Side-chain substitutions in an antibody Fv against a plasmid maintenance system killer protein

The binder covers a patch of the plasmid maintenance system killer protein from the Terrabacteria group where a helix, a loop and an exposed strand meet. All structures here are computed, and every rise, fall or standstill in binding is likewise an estimate, not a measurement.

Target sequence: MAFERQAYKRLDILEAAPNKEALMQLPSNRFEALSGDRKGQYSIRINNKWRICFNWPDDSPTPFNIEIVDYH

Starting Fv: VH: QVHLVQSGAEVKEPGSSVTVSCKASGGSLRNYEFSWVRQAPGQGLEWMGGIIALIGYRTSAQRFQGRVTFTADESTTTVYMDLSSLRSDDTAVYYCARGRIAKENPKGFRLVNLFDSWGQGTLVTVSS VL: EIVMTQSPATLSLSSGERATLSCRASRSIYNALAWYQQKPGQAPRLLIYDGSKRATGFSARFAGSGSGTEFTLTISSLQSEDSAIYYCQQHHVGLRYTFGQGTKVEIK

Backbone model:
Amino acid sequence: MAFERQAYKRLDILEAAPNKEALMQLPSNRFEALSGDRKGQYSIRINNKWRICFNWPDDSPTPFNIEIVDYH
Amino acid sequence: QVHLVQSGAEVKEPGSSVTVSCKASGGSLRNYEFSWVRQAPGQGLEWMGGIIALIGYRTSAQRFQGRVTFTADESTTTVYMDLSSLRSDDTAVYYCARGRIAKENPKGFRLVNLFDSWGQGTLVTVSS
Amino acid sequence: EIVMTQSPATLSLSSGERATLSCRASRSIYNALAWYQQKPGQAPRLLIYDGSKRATGFSARFAGSGSGTEFTLTISSLQSEDSAIYYCQQHHVGLRYTFGQGTKVEIK
């Protein structure tokens, strides 16, 4: 119940964002640039356990490779 | 293995609406993304939109905005497409297609709209 | 929106020849490209995903390649059962997907 609603809301925010900078400007996203094996990827927060991970290089008009990931 | 079985062919008047159903055998809808793709006679494939059943998230292609609605009924394992304000160029075969919410790593899952299972298609003819 | 453009419209080749089908995206879709095979009277069938990964049930004669805006499907030794229309589809994130217009492959 709570996860489903929280995931819906965050996915809607991702879908509506015109660029990754818009995601940075919303503090509840807890936007992160990832490193290591995920270098070039970013994440935004669903809740304390789950994040949405994606690629969004500067030349892409939309994010891709969207994953819902159990965060450490 | 899942089978997607769609409702039968329909003949509709311009200005009316149609509902096409797609029953998924083989389990819950919640692990899957369902999309609708149409193909007018002699034409290519056109993605219309779909629903992520787990979270109720709906998308539609811009050209169908305001005319199409997607729903899912878990109790009957059936998804629906409702298309309103029909016109002659809506004459097409309408396919439902299933995409899996596949795990790409051990700690999560990827929202991947790859159409790995397709219904048999439903011919909707909009008379002049 | 992302427009997918396929070429050629029709490819007529003899059995055993190598078929090369092209798909161009109007913007980079990185590797988020699928190919489908559709035979007359049938629903499409997933053939290639993520640019180069082959779906179950298709032989190694089918190979996908490319990234960014340019993608290729190669059929290395064309057989009669390969006669079909092939569609590319971007599955780039945004949950909004588009198909190319198709390439018809014919055996002479």

Heavy-chain residues are marked HC, light-chain residues LC, and unmarked residues belong to the target; numbering is sequential along each chain. Initially, CDR-H2 lies on the helix from E4 to E15, CDR-H3 pairs with the backbone of I66, I68 and D70, and the light chain covers the loop around F64. The parent is the best design so far.

Round 1. It is HC G56I that is being evaluated, and the result is a looser predicted binder than the parent. In CDR-H2, HC G56 only grazes Y8, and the variant cannot be placed reliably on the target. The loop may need glycine's flexibility or small size. The starting design remains the parent.

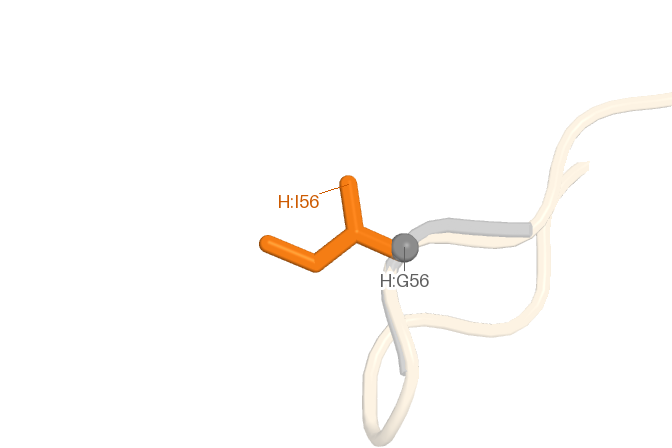
HC G56I laid onto the parent's pose, with the old side chain gray and the new one orange; target residues, blue in close-ups, are too distant to appear. Throughout, dashed lines are the polar contacts of just the one model drawn; some don't hold up in repeat predictions, and the text doesn't count them.

Round 2. Introduce HC I55V + LC V93N + LC L95F and predicted binding improves. The shorter HC V55 keeps A7 but releases E4. In CDR-L3, LC N93 trades P63 and I66 for T62, while LC G94 gains a backbone hydrogen bond to P63. LC L95 lay against L11 and E15; phenylalanine reaches L14, E15 and I66, plausibly covering this largely nonpolar patch better. No substitution can be credited alone, and all are carried forward.

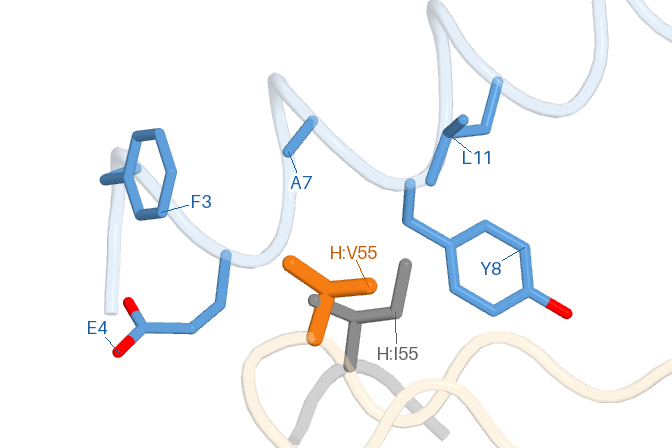
HC I55V beside target F3, E4, A7, Y8 and L11.

Round 3. Consider HC R30K + LC Y30R. Relative to the parent, predicted affinity is greatly raised. In CDR-H1, HC R30 only brushes E4, and lysine makes no lasting contact. In CDR-L1, LC Y30 rested on P57 and hydrogen-bonded to D59, whereas arginine lies against F64, an aromatic partner that can suit its flat, charged end. HC K107 also settles onto W50. These contacts do not clearly explain so large a gain. The variant becomes the parent.

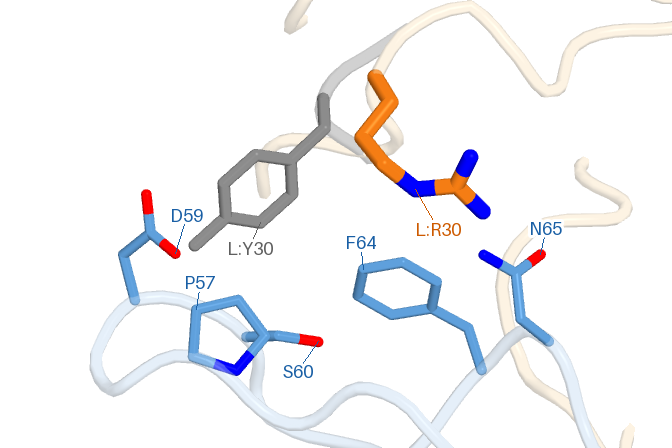
LC Y30R with target P57, D59, S60, F64 and N65.

Round 4. Following HC K107I + LC R30Y + LC F95Y, the complex shows severely impaired binding in the model. HC I107 contacts D70, where lysine had lain across F3 and W50. LC Y30 keeps F64 and recovers P57 and D59. LC Y95 holds E15 and I66 but loses L11, L14 and P63, perhaps because its hydroxyl is poorly suited to nonpolar surroundings, and the bond from LC G94 to P63 disappears. The blame cannot be apportioned, and the parent is kept.

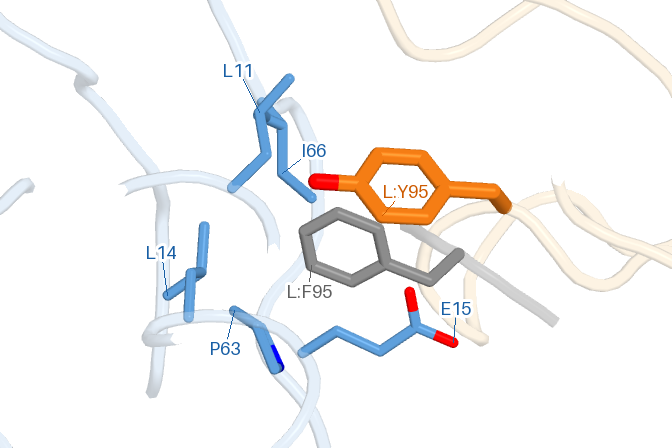
LC F95Y among target L11, L14, E15, P63 and I66.

Round 5. Once HC V55Y + LC R30T is considered, binding is expected to decrease sharply. HC V55 sits lightly against the helix from F3 to L11, and LC R30 covers F64, but the variant yields no dependable pose. Tyrosine may crowd the helix, or threonine may fall short of the loop. Neither is retained.

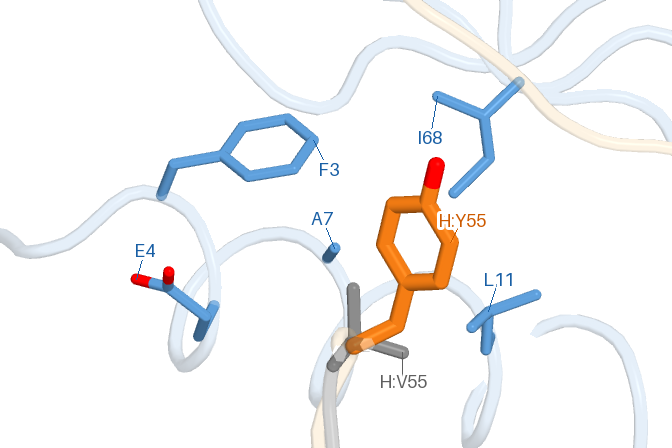
HC V55Y laid onto the parent's pose, near target F3, E4, A7, L11 and I68.

Round 6. It is HC Y57K that is under test, and the resulting binder is predicted to be tighter than the parent. Tyrosine lay against Y8, L11 and D12. Lysine gives up Y8, keeps its hydrocarbon stem on L11 and forms salt bridges with D12 and E15. HC K30 also pairs with E4. A long side chain with a polar tip appears to suit this part of the helix, where acidic groups border a leucine. The substitution is adopted.

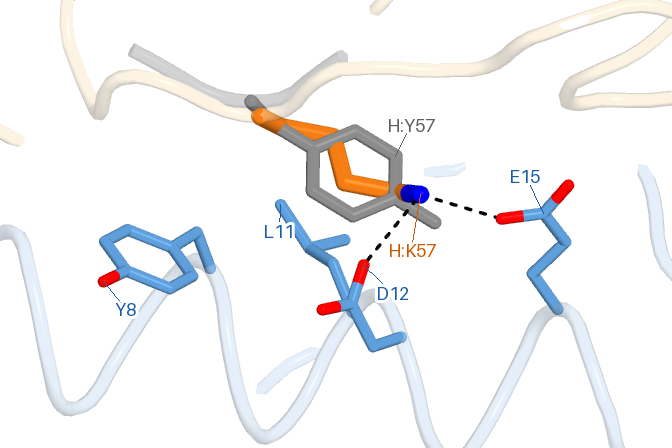
HC Y57K facing target Y8, L11, D12 and E15.

Round 7. Introduce HC F109A + LC R30E and what you get is a decline in predicted binding. HC F109, in CDR-H3, both rests on I68 and bonds to its backbone; alanine does neither. The pose shifts, HC I101 takes over the backbone bond, and HC K30 loses E4. LC E30 still touches F64 and adds P57, but brings negative charge to a loop containing D59. Either change could be responsible, and the parent stands.

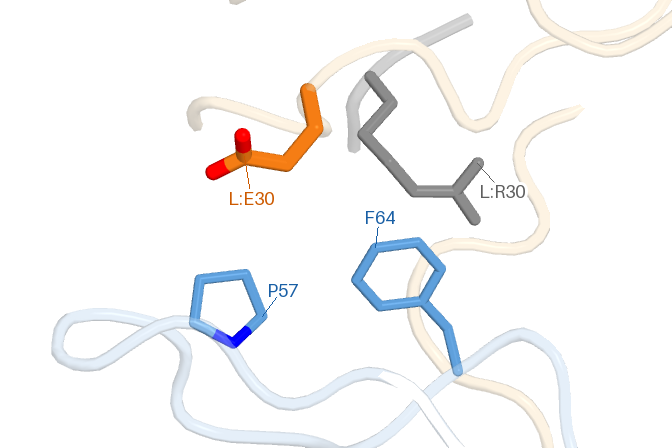
LC R30E next to target P57 and F64.

Round 8. Consider HC G108I. Computed affinity is neither appreciably raised nor lowered. Glycine scarcely reaches W50 and I68, while isoleucine rests on E67. HC V55 gains F3 and I68, and HC K107 bonds to the D70 backbone, but HC K107 leaves F3 and W50 and the HC F109 ring leaves I68. Gains and losses seem to cancel, so the parent is unchanged.

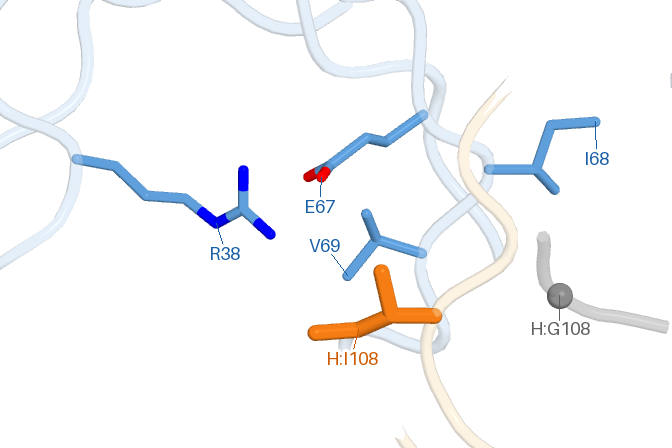
HC G108I, with the parent laid onto the new pose, near target R38, E67, I68 and V69.

Round 9. Following HC R110K, the complex shows essentially unchanged predicted binding. Arginine lies along E67, and lysine does the same while also touching N65. Either long, basic side chain apparently serves beside this acidic strand residue. The parent keeps its arginine.

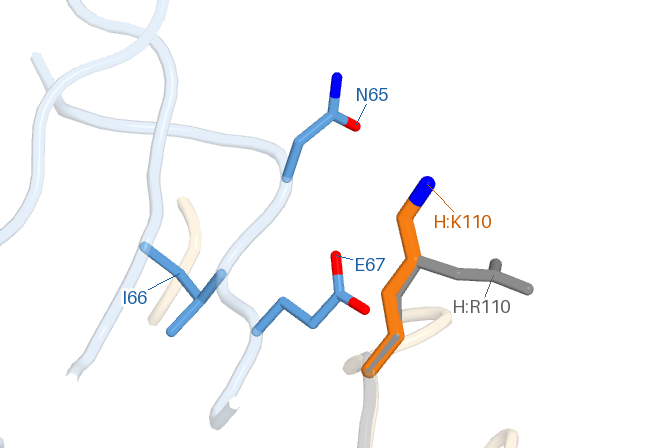
HC R110K alongside target N65, I66 and E67.

Round 10. Once HC N105M + LC G94F + LC F95N is considered, binding is expected to fall far below the parent's. HC M105 loses asparagine's contact with W50. LC F94 reaches L11, E15 and I66 but lacks glycine's backbone bond to P63. LC N95 merely skims E15, vacating the patch that phenylalanine covered. A ring at the neighboring position seems not to make up for these losses, though their separate costs are unknown. The variant is discarded.

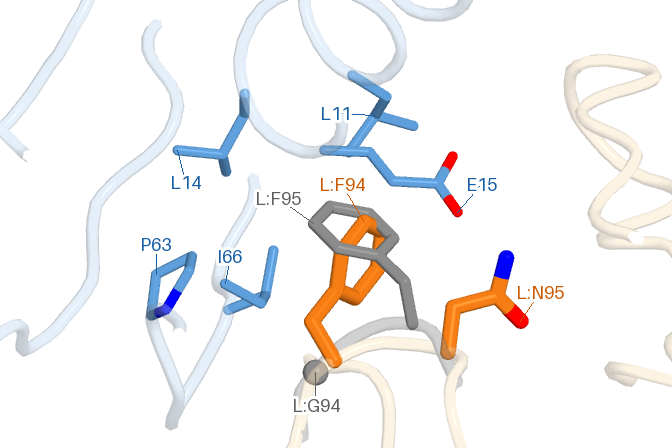
LC G94F + LC F95N against target L11, L14, E15, P63 and I66.

Round 11. It is HC F109L that is being evaluated, and the binder is predicted to be much looser than the parent. Leucine preserves the backbone bond to I68 but loses the side-chain contact, and HC K107 leaves F3. Round 8 lost these contacts at no net cost, so they may not be the whole explanation; a flat ring could also help shape CDR-H3. Phenylalanine stays.

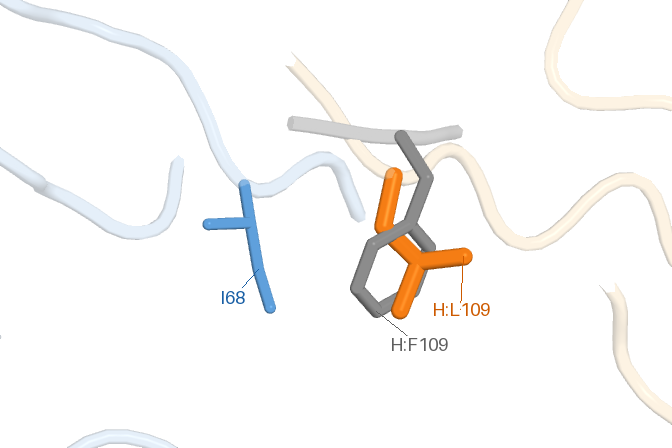
HC F109L beside target I68.

Round 12. Introduce HC F109L + LC H92I + LC G94L and modelled binding declines steeply. HC L109 again keeps only the backbone bond to I68. LC I92 remains on F64, exchanging histidine's hydrogen bond to S60 for a backbone bond to T62. LC L94 touches I66 but forfeits the bond to P63. Since HC F109L alone is very costly, the light-chain changes can only be said not to rescue it. The parent is retained.

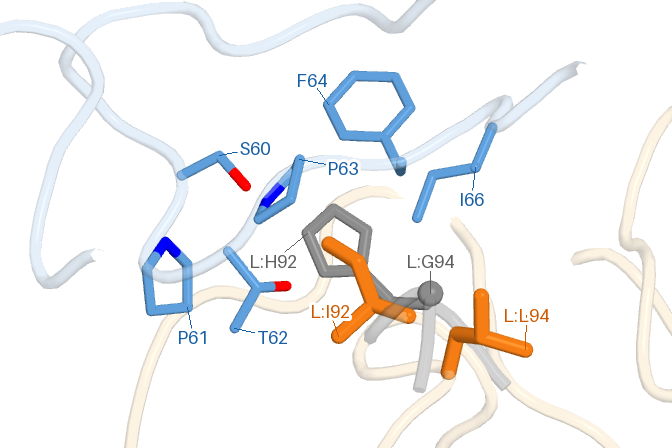
LC H92I + LC G94L along target S60, P61, T62, P63, F64 and I66.

Round 13. Consider HC R58P + HC G108I + LC Y97T. Relative to the parent, predicted affinity is raised. HC R58 hardly met D12 and E15, whereas proline rests on Y8 and may stiffen CDR-H2. HC I108 again lies on E67, and neither residue at LC 97 holds the target. HC L54 gains F3 and HC K103 forms a salt bridge with E67, while the HC F109 ring leaves I68. HC G108I was neutral alone, so the gain probably involves the other substitutions or the combination. All are carried forward.

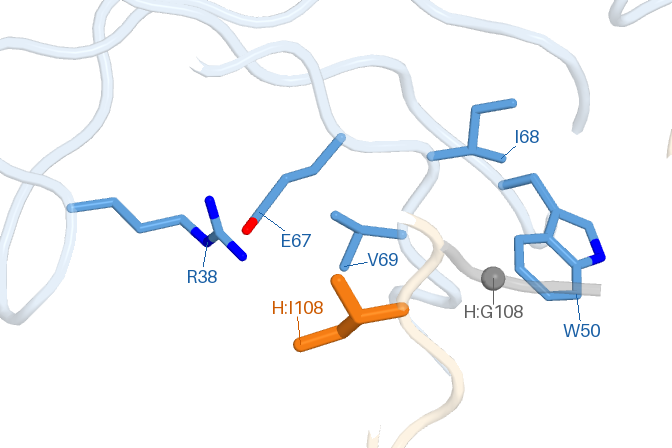
HC G108I with target R38, W50, E67, I68 and V69.

Round 14. Following HC K57Y, the complex shows greatly impaired predicted binding. Tyrosine keeps Y8 and hydrogen-bonds to D12, but gives up L11 and the salt bridges to D12 and E15. Farther away, HC K103 loses E67 and HC R110 its hydrogen bond to N65. The weaker engagement of the helix probably contributes, in line with round 6. Lysine is kept.

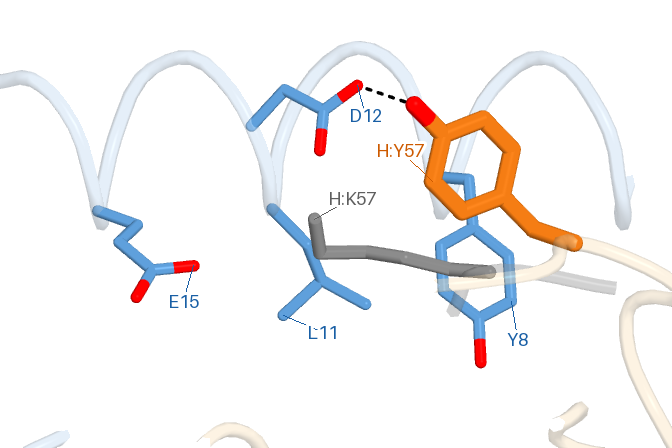
HC K57Y opposite target Y8, L11, D12 and E15.

Round 15. Once HC K57Y + HC F109Y is considered, binding is expected to stay about level with the parent. This time HC Y57 touches L11 as well as Y8 and hydrogen-bonds to both D12 and E15. HC Y109, like phenylalanine, rests on W50 and bonds to the I68 backbone. Comparison with round 14 shows that HC F109Y offsets the predicted penalty, although its own contacts do not reveal how. Engaging L11 and both acids may matter more than charge itself. The parent stands.

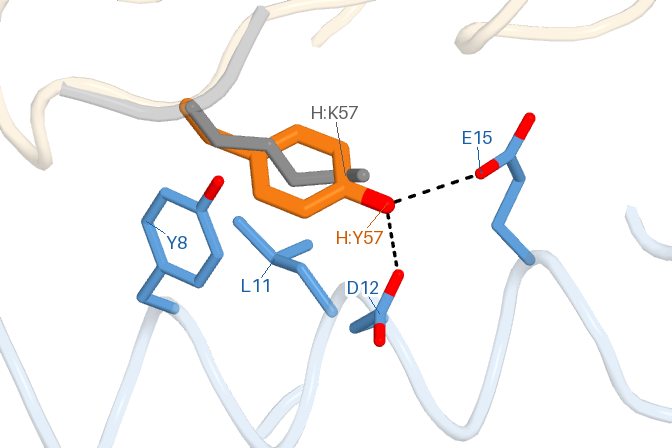
HC K57Y, in the variant also carrying HC F109Y, with target Y8, L11, D12 and E15.

The best design is that of round 13, with a confidently modelled interface and far stronger predicted binding than the start. It carries HC R30K + HC I55V + HC Y57K + HC R58P + HC G108I and LC Y30R + LC V93N + LC L95F + LC Y97T.

Final Fv: VH: QVHLVQSGAEVKEPGSSVTVSCKASGGSLKNYEFSWVRQAPGQGLEWMGGIIALVGKPTSAQRFQGRVTFTADESTTTVYMDLSSLRSDDTAVYYCARGRIAKENPKIFRLVNLFDSWGQGTLVTVSS VL: EIVMTQSPATLSLSSGERATLSCRASRSIRNALAWYQQKPGQAPRLLIYDGSKRATGFSARFAGSGSGTEFTLTISSLQSEDSAIYYCQQHHNGFRTTFGQGTKVEIK

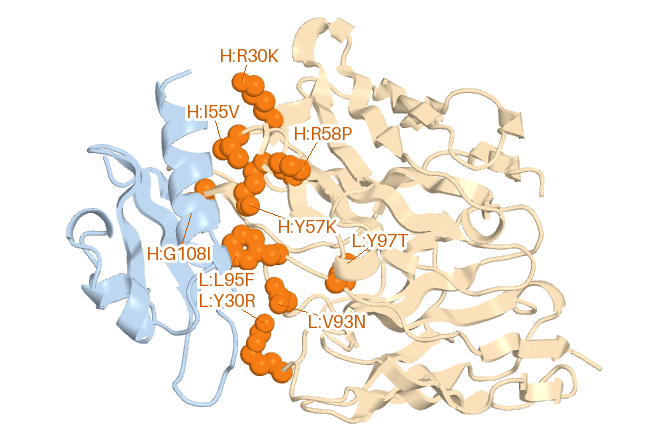
The final complex, with the target pale blue, the binder pale orange and side chains that differ from the start as orange spheres.

On the helix, the predictions favor a residue at HC 57 that spans L11, D12 and E15: lysine, or tyrosine when accompanied by HC Y109. Along the strand, they favor backbone pairing with I66, I68 and D70, an aromatic ring at HC 109, and arginine or lysine at HC 110 beside E67. With less certainty, because these were changed only in combination, they favor a compact nonpolar residue at HC 55, phenylalanine at LC 95 over L11, L14 and I66, arginine at LC 30 against F64, and glycine at LC 94. They disfavor isoleucine in place of HC G56 and leucine at HC 109, and more tentatively alanine at HC 109, bulk at HC 55 and polar groups at LC 95.